# Designing a minibinder against a HicB family antitoxin

The surface that the binder covers on this bacterial HicB family antitoxin has two parts. One is a helix whose nonpolar side chains are bordered by acidic ones. The other is a neighboring stretch of strands and loops, where glycines leave the backbone accessible. A 63-residue minibinder lays two helices across them.

Target sequence: MKKSNHYLKIVEWSEEDQCYVGTCPGLMLGGIHGDDEAKVYKELCQAVEEWIEIYQKDQDPLPESTAGKEYSGKFVVRVGRDLHKALAIDALRHGESLNAYCVNKLREERSPNEGNRRMQGSSRRACTPSSSKKTLMHPSRRFRENRDDV

Starting binder sequence: MSEEELEEKLKKLRKFVRFMERQMMKFIEENAESGGDPAELHKELIKMMRFEFKEFPRILEKL

Computed backbone of the complex, before any changes:
Amino acid sequence: MKKSNHYLKIVEWSEEDQCYVGTCPGLMLGGIHGDDEAKVYKELCQAVEEWIEIYQKDQDPLPESTAGKEYSGKFVVRVGRDLHKALAIDALRHGESLNAYCVNKLREERSPNEGNRRMQGSSRRACTPSSSKKTLMHPSRRFRENRDDV
Amino acid sequence: MSEEELEEKLKKLRKFVRFMERQMMKFIEENAESGGDPAELHKELIKMMRFEFKEFPRILEKL
């Protein structure tokens, strides 16, 4: 089993960079950029392998696994006295335990419009499409236009 | 931030620098082996450096 399977890989559109960005939180710094989502994922997988090799060559322990983890469902949050009091009172007003009230609020925040999970608004991508298309189209096209910075 | 936290962050930054070096060496070796068009190679190198130039400050801010 590959050690890279223990690390969460994320590829998502970046509005700031107008391209796809691949990251591996907890393991690597930085990210992989590109106009083609599938190519970014492939390069991200290669980058993760490189980072694992770097850790091993340095004889450093690998970071804690981020994929395939078991989660107990319990954790501690220090919310401060004022918020603790407000949450406790609100739970009483709703006829709920503090734990149940907090869980419901956290669940709402993750999915405020339940039953209404839309795709990310408009599906238009703003990264210039030229790099991915010209790679797939033909080599001569790539030679001609790759002076610009997309 | 504790001294131990700073030391760990600096170790991870050194790993990032080595990763970047490996990526540049792979780019150079792959293009030397393929015998690609020099103008195309130059454009690809510029594009790669532009992305890295944007990324590096963001990494430093997160340390």
């Amino acid at each position: 089993m590959k050690k890279s399977n223990h690390y969460l890989k994320i590829v998502e559109w970046s509005e700031e960079d107008q391209c796809y960005v691949g990251t591996c939180p907890g393991l690597m710094l930085g990210g992989i950029h590109g106009d083609d989502e599938a190519k970014v994922y492939k390069e991200l997988c290669q980058a993760v392998e490189e980072w694992i090799e770097i850790y091993q060559k340095d004889q450093d322990p690998l970071p804690e696994s981020t994929a395939g983890k078991e989660y107990s469902g319990k954790f501690v949050v220090r919310v401060g006295r004022d918020l603790h009091k407000a949450l406790a009172i609100d739970a009483l007003r709703h006829g709920e335990s503090l734990n149940a009230y907090c869980v419901n609020k956290l669940r709402e925040e993750r999915s405020p419009n339940e039953g209404n999970r839309r795709m990310q608004g408009s599906s238009r991508r703003a990264c210039t499409p030229s790099s991915s298309k010209k790679t797939l189209m033909h080599p001569s096209r790539r030679f001609r236009e790759n002076r610009d910075d997309v | 931030m504790s001294e131990e936290e700073l030391e760990e962050k600096l170790k991870k930054l050194r790993k990032f620098v080595r990763f970047m070096e490996r990526q540049m060496m792979k780019f150079i070796e792959e293009n030397a082996e393929s015998g690609g068009d020099p103008a195309e190679l130059h454009k690809e190198l510029i594009k790669m450096m532009r992305f890295e130039f944007k990324e590096f400050p963001r990494i430093l801010e997160k340390l």

All structures and outcomes described here come from computation, and none has been measured in an experiment. Each variant is built on the best design so far and compared with it.

## The target's helix and its surroundings

The first variant replaces binder Lys15 and Lys26 with Arg. Lys15 lies across the target's Trp51, Ile54 and Tyr55 and forms salt bridges with Asp58 and Asp60, while Lys26, farther along the first helix, pairs with target Glu50. Predicted binding is weaker. Arg26 keeps its partner, but Arg15 loses Asp58, the binder shifts, and its Lys12 lets go of target Gly26 and Leu29. Keeping a charge evidently does not guarantee keeping its geometry.

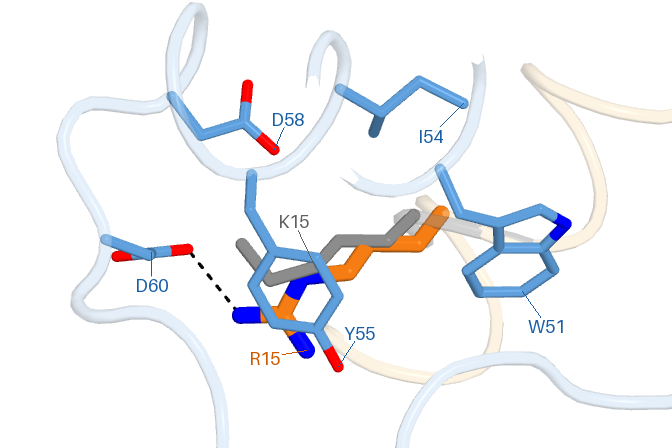
Binder Lys15 to Arg beside target Trp51, Ile54, Tyr55, Asp58 and Asp60, with the old side chain gray, the new one orange and the target's residues blue. Only one of the repeated predictions is pictured each time, with dashes for its possible hydrogen bonds; the text follows the consensus of the predictions, so the two can differ.

Next come binder Lys12 to Ile and Lys15 to Leu. Lys12 rests against the target's Leu29 and Trp51 and donates a hydrogen bond to the backbone of Gly26. This variant ranks lower. Both new side chains keep the nonpolar contacts but cannot make the polar ones. Binder Arg14 takes up Asp58 and Asp60 in a shifted pose, apparently without making good the loss.

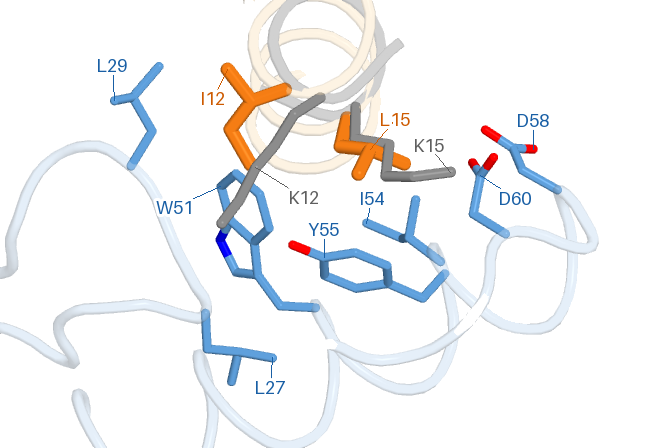
Binder Lys15 to Leu and Lys12 to Ile, with target Leu29, Trp51, Ile54, Tyr55, Asp58 and Asp60.

Binder Leu13 to Glu is paired with Lys47 to Arg. Leu13 only grazes target Leu29, and Lys47, on the second helix, has no lasting partner. The predicted effect is strongly negative, and the binder can no longer be placed reliably. The old contacts do not explain this, although a charge in place of leucine might disturb the binder's own packing.

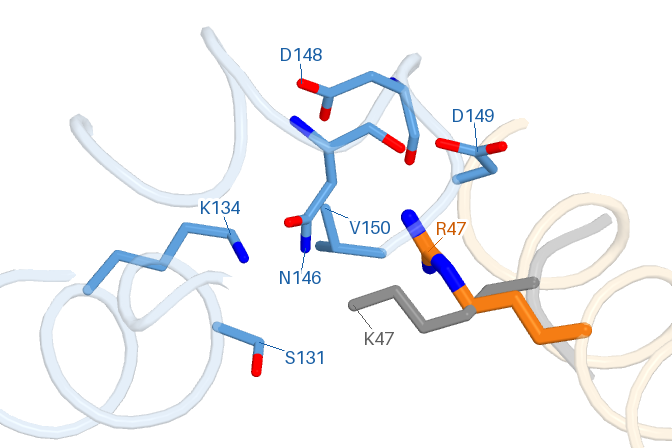
Binder Lys47 to Arg, laid onto the earlier pose, near target Lys134, Asn146, Asp148, Asp149 and Val150.

Another variant combines binder Lys15 to Tyr with Arg22 to His. Like Lys15, Arg22 makes both kinds of contact, leaning on target Ile54 and pairing with Glu53. The combination is computed to be highly unfavorable, and no dependable pose emerges. A plausible cause is the removal of long, positive side chains from an acidic border.

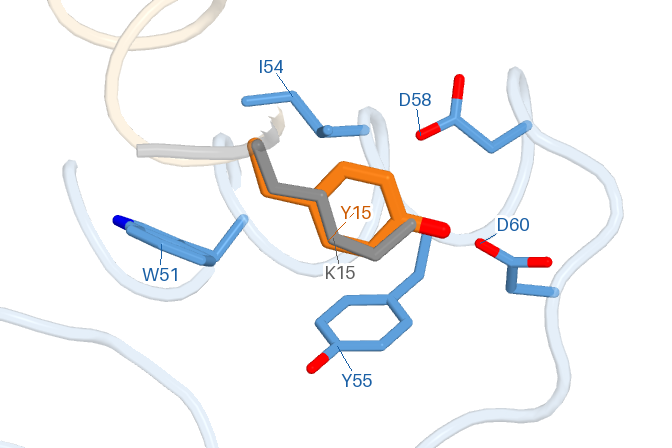
Binder Lys15 to Tyr, laid onto the earlier pose, among target Trp51, Ile54, Tyr55, Asp58 and Asp60.

## The target's acidic loop and adjoining strands

Binder Arg18 to His and Arg58 to Glu alter one residue on each helix. Arg18 forms a salt bridge with target Asp58, and Arg58 reaches Glu16 and Asp17 in a target loop. The pair is predicted to be deleterious. The pose shifts, His18 touches Ile54 without a salt bridge, and Glu58 sits near the like-charged Glu16. Lost attraction and added repulsion probably both contribute.

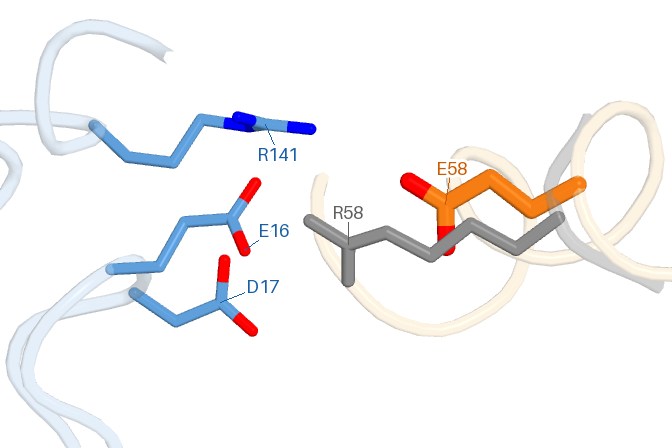
Binder Arg58 to Glu, with target Glu16, Asp17 and Arg141.

On the binder's second helix, Met48 to Lys accompanies Phe51 to Tyr. Met48 has no regular contact with the target, whereas Phe51 lies against its His33. Predicted binding is stronger, and both replacements are carried forward. Tyr51 keeps His33 and extends to target Cys19, while Lys48 finds no steady partner. The wider reach of the tyrosine is a likely explanation, though neither replacement is tested alone.

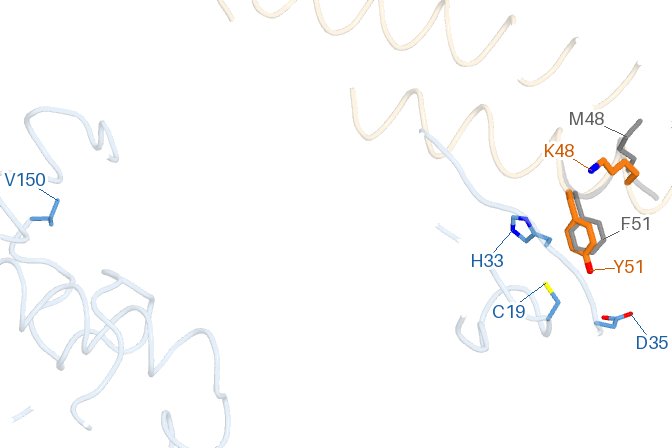
Binder Phe51 to Tyr and Met48 to Lys, with target Cys19, His33, Asp35 and Val150.

## Around the target's Trp51 and Gly30

Binder Lys15 to Ile is tried with Glu55 to Gln. Lys15 still spans the target's Trp51 and Asp58 region. Glu55 contacts target Gly30 and hydrogen bonds to His33, but lies close to the like-charged Asp17. The variant ranks below the best design so far. Ile15 keeps the nonpolar contacts without the salt bridges, and Gln55 only brushes Asp17. Any relief of repulsion seems to be outweighed by the lost interactions.

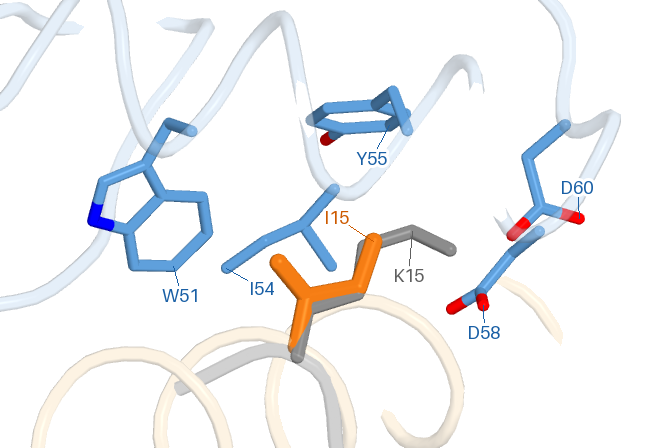
Binder Lys15 to Ile, facing target Trp51, Ile54, Tyr55, Asp58 and Asp60.

Binder Lys15 to Arg is then made alone, at the residue that links target Asp58 and Asp60. Predicted binding is much weaker. As in the first variant, Arg15 keeps Asp60 and the nonpolar contacts but misses Asp58, and binder Lys12 loses Gly26 and Leu29. Here the cost belongs to a single replacement, which suggests that the broad guanidinium group fits less well than lysine's compact tip, at least with Lys12 as its neighbor.

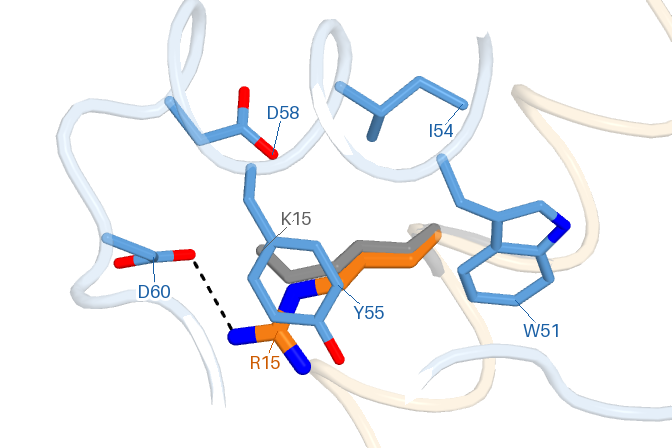
Binder Lys15 to Arg, with target Trp51, Ile54, Tyr55, Asp58 and Asp60.

The next replacements are binder Phe16 to Leu and Lys54 to Arg. Phe16 sits against the target's Leu29 and Trp51, and Lys54 pairs with its Asp17. The predicted effect is positive, so both join the best design so far. Each new residue keeps its predecessor's partners, and the differences appear elsewhere. Binder Tyr51 leaves Cys19, gains Val21 and Gly30, and hydrogen bonds to Asp17, while binder Glu55 is no longer close to that aspartate. The second helix may be better seated, through either replacement or both.

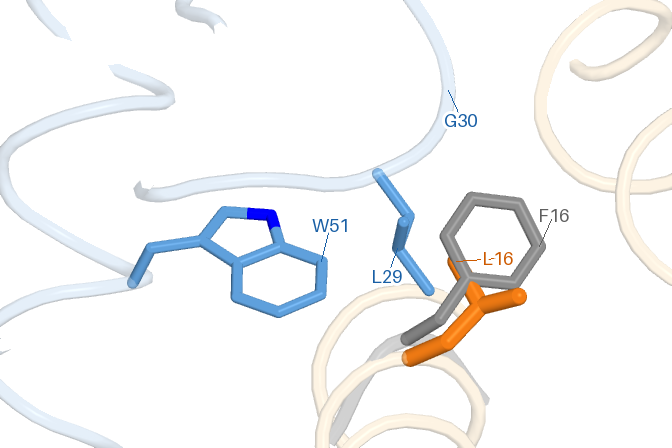
Binder Phe16 to Leu, beside target Leu29, Gly30 and Trp51.

Binder Glu52 to Asn and Glu55 to Lys change the residues along the target's glycine loop. Glu52 touches Gly30 and hydrogen bonds to the Gly31 backbone, while Glu55 covers Leu29 and Gly30 and bonds to the Gly30 backbone. This combination is computed to be unfavorable. Asn52 retains only the hydrogen bond, Lys55 turns to target Glu16 and Asp17, and binder Tyr51 loses its bond to Asp17. Exposed salt bridges may be a poor exchange for a close fit against backbone.

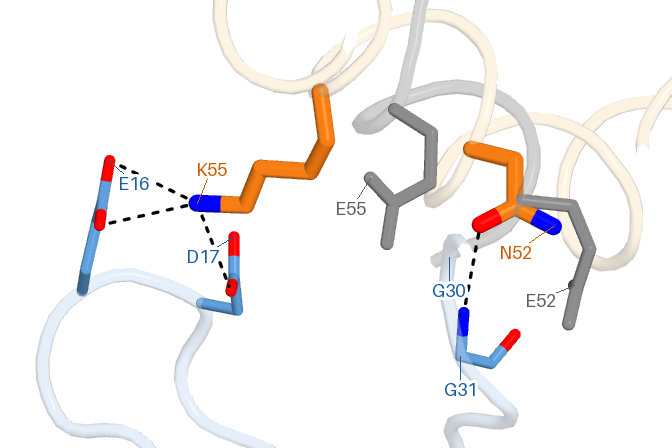
Binder Glu55 to Lys and Glu52 to Asn, with the old binder laid onto the new pose, near target Glu16, Asp17, Gly30 and Gly31.

## The target's Glu53 and Ile54

Binder Glu5 to Trp is combined with Arg22 to Gly. Glu5 has no consistent target contact, while Arg22 engages Glu53 and Ile54. Predicted binding weakens. Neither new residue holds the target, the pose shifts, and binder Tyr51 slips off Val21, Gly30 and Gly31. The missing arginine is the likelier cause, and glycine also tends to destabilize a helix.

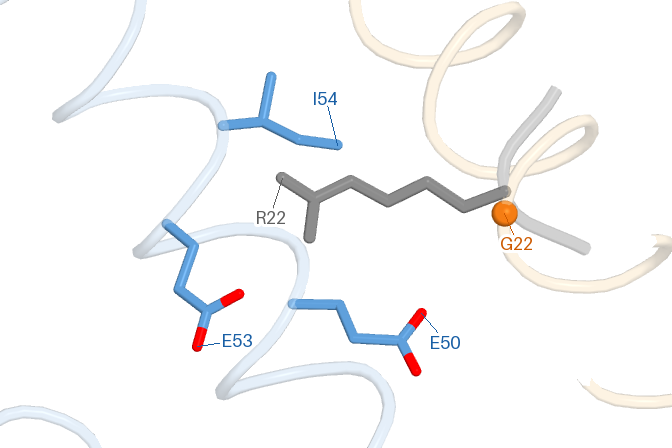
Binder Arg22 to Gly, opposite target Glu50, Glu53 and Ile54.

Binder Arg22 to Val changes that same partner of Glu53 and Ile54 by itself. It is predicted to be severely deleterious. Val22 only skims target Glu50, and on the other helix binder Tyr51 and Glu52 lose contacts with the glycine loop. Together with the histidine and glycine variants, this suggests that the position needs length and positive charge, and that it helps seat the whole binder.

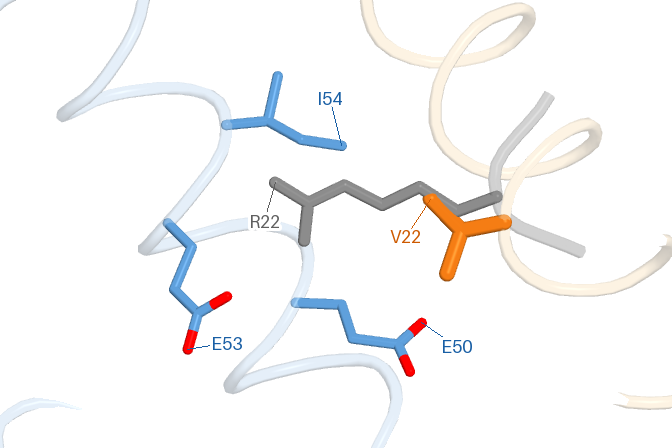
Binder Arg22 to Val, opposite target Glu50, Glu53 and Ile54.

## The target's nonpolar patch

Binder Lys12 to Tyr comes with Leu16 to Ile. At this stage Lys12 contacts target Leu29, and Leu16 contacts both Leu29 and Trp51. The variant ranks far lower. Local contacts offer little explanation, since all persist and Tyr12 adds a hydrogen bond to target Tyr55. However, binder Tyr51 loses its bond to Asp17, and both it and Glu52 leave Gly30. The ring or the β-branched isoleucine may change how the helices sit.

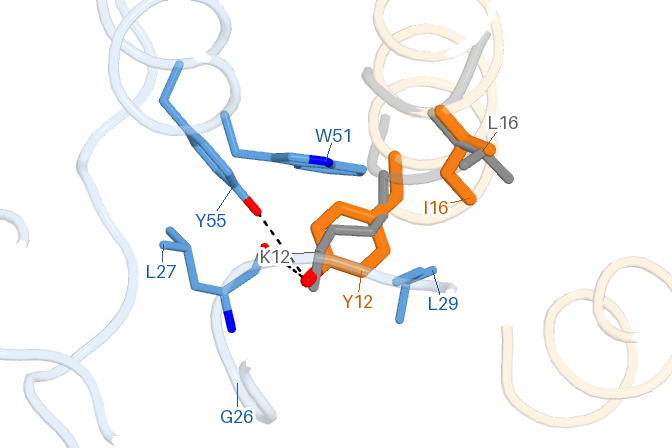
Binder Lys12 to Tyr and Leu16 to Ile, with target Gly26, Leu27, Leu29, Trp51 and Tyr55.

Binder Phe19 to Ile and Glu55 to Met are made together. Phe19 covers the target's Ala47, Glu50 and Trp51, and Glu55 holds its glycine loop. The predicted effect is large and negative. The binder adopts a different pose, with Ile19 at target Asp17, Val21 and His33, and Met55 at Glu50, Trp51 and Ile54. The ring and the carboxylate may both help to specify its orientation.

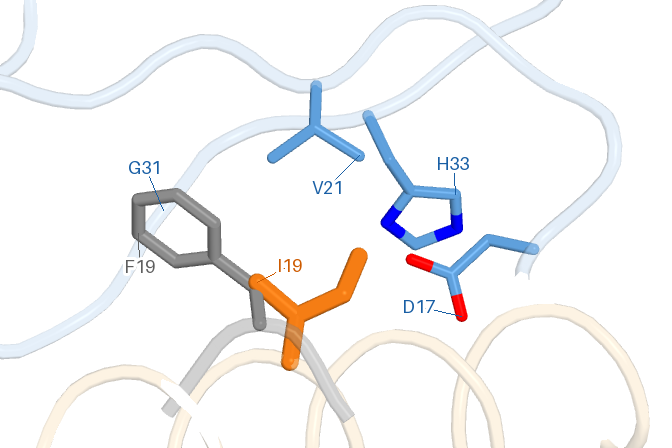
Binder Phe19 to Ile, with the old binder laid onto the new pose, near target Asp17, Val21, Gly31 and His33.

Binder Phe19 to Val and Tyr51 to Ser remove a ring from each helix. Phe19 lies on the target's helix, while Tyr51 spans Val21, Gly30, Gly31 and His33 and bonds to Asp17. The result is weaker predicted binding. In a shifted pose, Val19 reaches only Trp51, and Ser51 only His33, with which it forms a hydrogen bond. Small side chains probably leave too much of these surfaces uncovered.

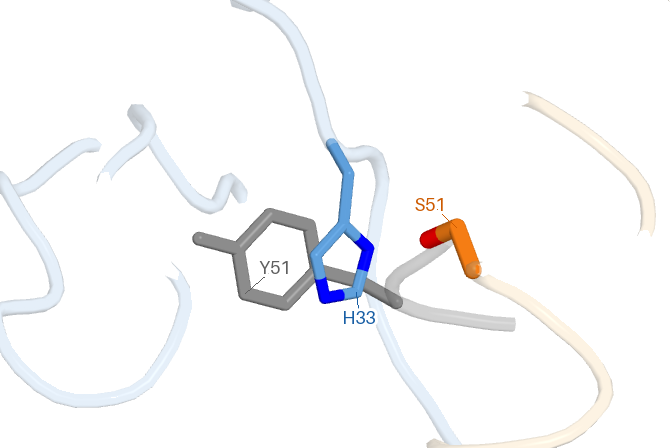
Binder Tyr51 to Ser, with the old binder laid onto the new pose, beside target His33.

## The target's His33, Asp58 and glycine loop

Binder Lys47 to Asp reverses the charge of a residue that now makes only glancing contact with target His33. The replacement is predicted to be beneficial and is kept. Asp47 touches His33 just as lightly, so its contacts do not account for the gain. Longer-range electrostatics or an effect within the binder could be responsible.

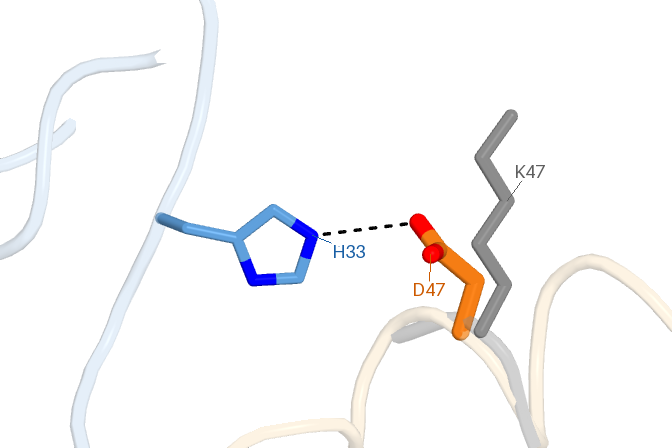
Binder Lys47 to Asp, near target His33.

Binder Lys12 to Gln is paired with Lys15 to Arg. Lys12 contacts target Leu29 and again bonds to the Gly26 backbone, and Lys15 pairs with Asp58 and Asp60. The predicted effect is neutral, and the best design so far stands. Arg15 once more misses Asp58, while Gln12 keeps Leu29 and hydrogen bonds to target Tyr55 and the Leu27 backbone. Glutamine may offset the cost of arginine, although the rest of the binder has also changed since Arg15 was tested alone.

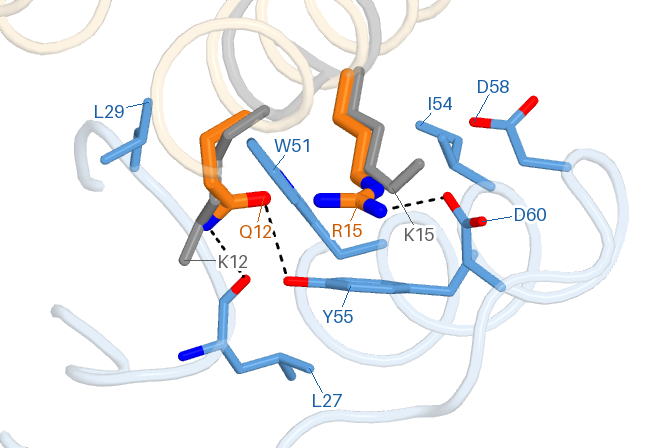
Binder Lys15 to Arg and Lys12 to Gln, with target Leu27, Leu29, Trp51, Ile54, Tyr55, Asp58 and Asp60.

Binder Lys15 to Arg is also combined with Glu55 to Lys, altering the partners of target Asp58 and of the Gly30 backbone. This variant ranks much lower, and its position on the target is too uncertain to read contacts from. Disturbing both helices at once may leave neither well anchored.

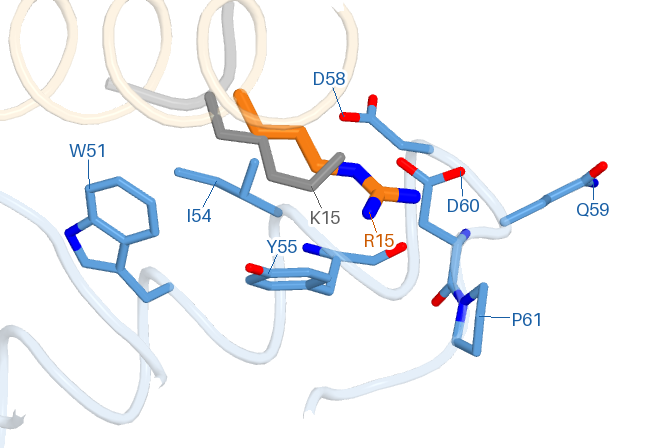
Binder Lys15 to Arg, laid onto the earlier pose, among target Trp51, Ile54, Tyr55, Asp58 and Asp60.

## What the target wants from a binder

The best design overall carries Phe16 to Leu, Lys47 to Asp, Met48 to Lys, Phe51 to Tyr and Lys54 to Arg. It ranks far above the starting design, and its interface is predicted with confidence.

Final binder sequence: MSEEELEEKLKKLRKLVRFMERQMMKFIEENAESGGDPAELHKELIDKMRYEFREFPRILEKL

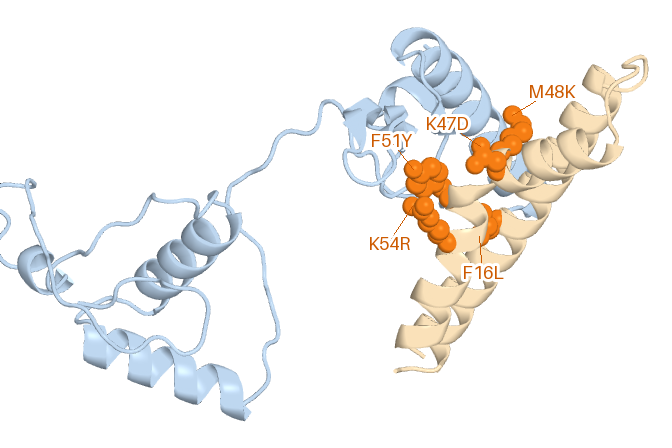
The final complex, with the target pale blue, the binder pale orange and the side chains that differ from the start as orange spheres.

On the binder's first helix, the predictions favor a nonpolar center flanked by long, positive side chains. Leu16 and the ring of Phe19 cover target Trp51. Lys15 and Arg22 cross nonpolar surface to reach the target's Asp58, Asp60 and Glu53, with binder Lys11, Arg18 and Lys26 adding salt bridges along the same border. Position 12 suits a flexible polar residue that can reach target backbone.

On the second helix, they favor Tyr51 spread over the target's strands and glycine loop, Arg54 paired with target Asp17, and Glu52 and Glu55 against the backbone of Gly31 and Gly30. Aspartate is preferred to lysine at binder position 47, for reasons that remain unclear.

The predictions argue against shortening Arg22 and against replacing Lys15, where even arginine is tolerated only in the variant with Gln12. Shrinking the rings at binder positions 19 and 51, or giving up Glu55, also fares poorly, though these changes are seen only in combinations. A new local contact is worth little if the binder loses its fit elsewhere.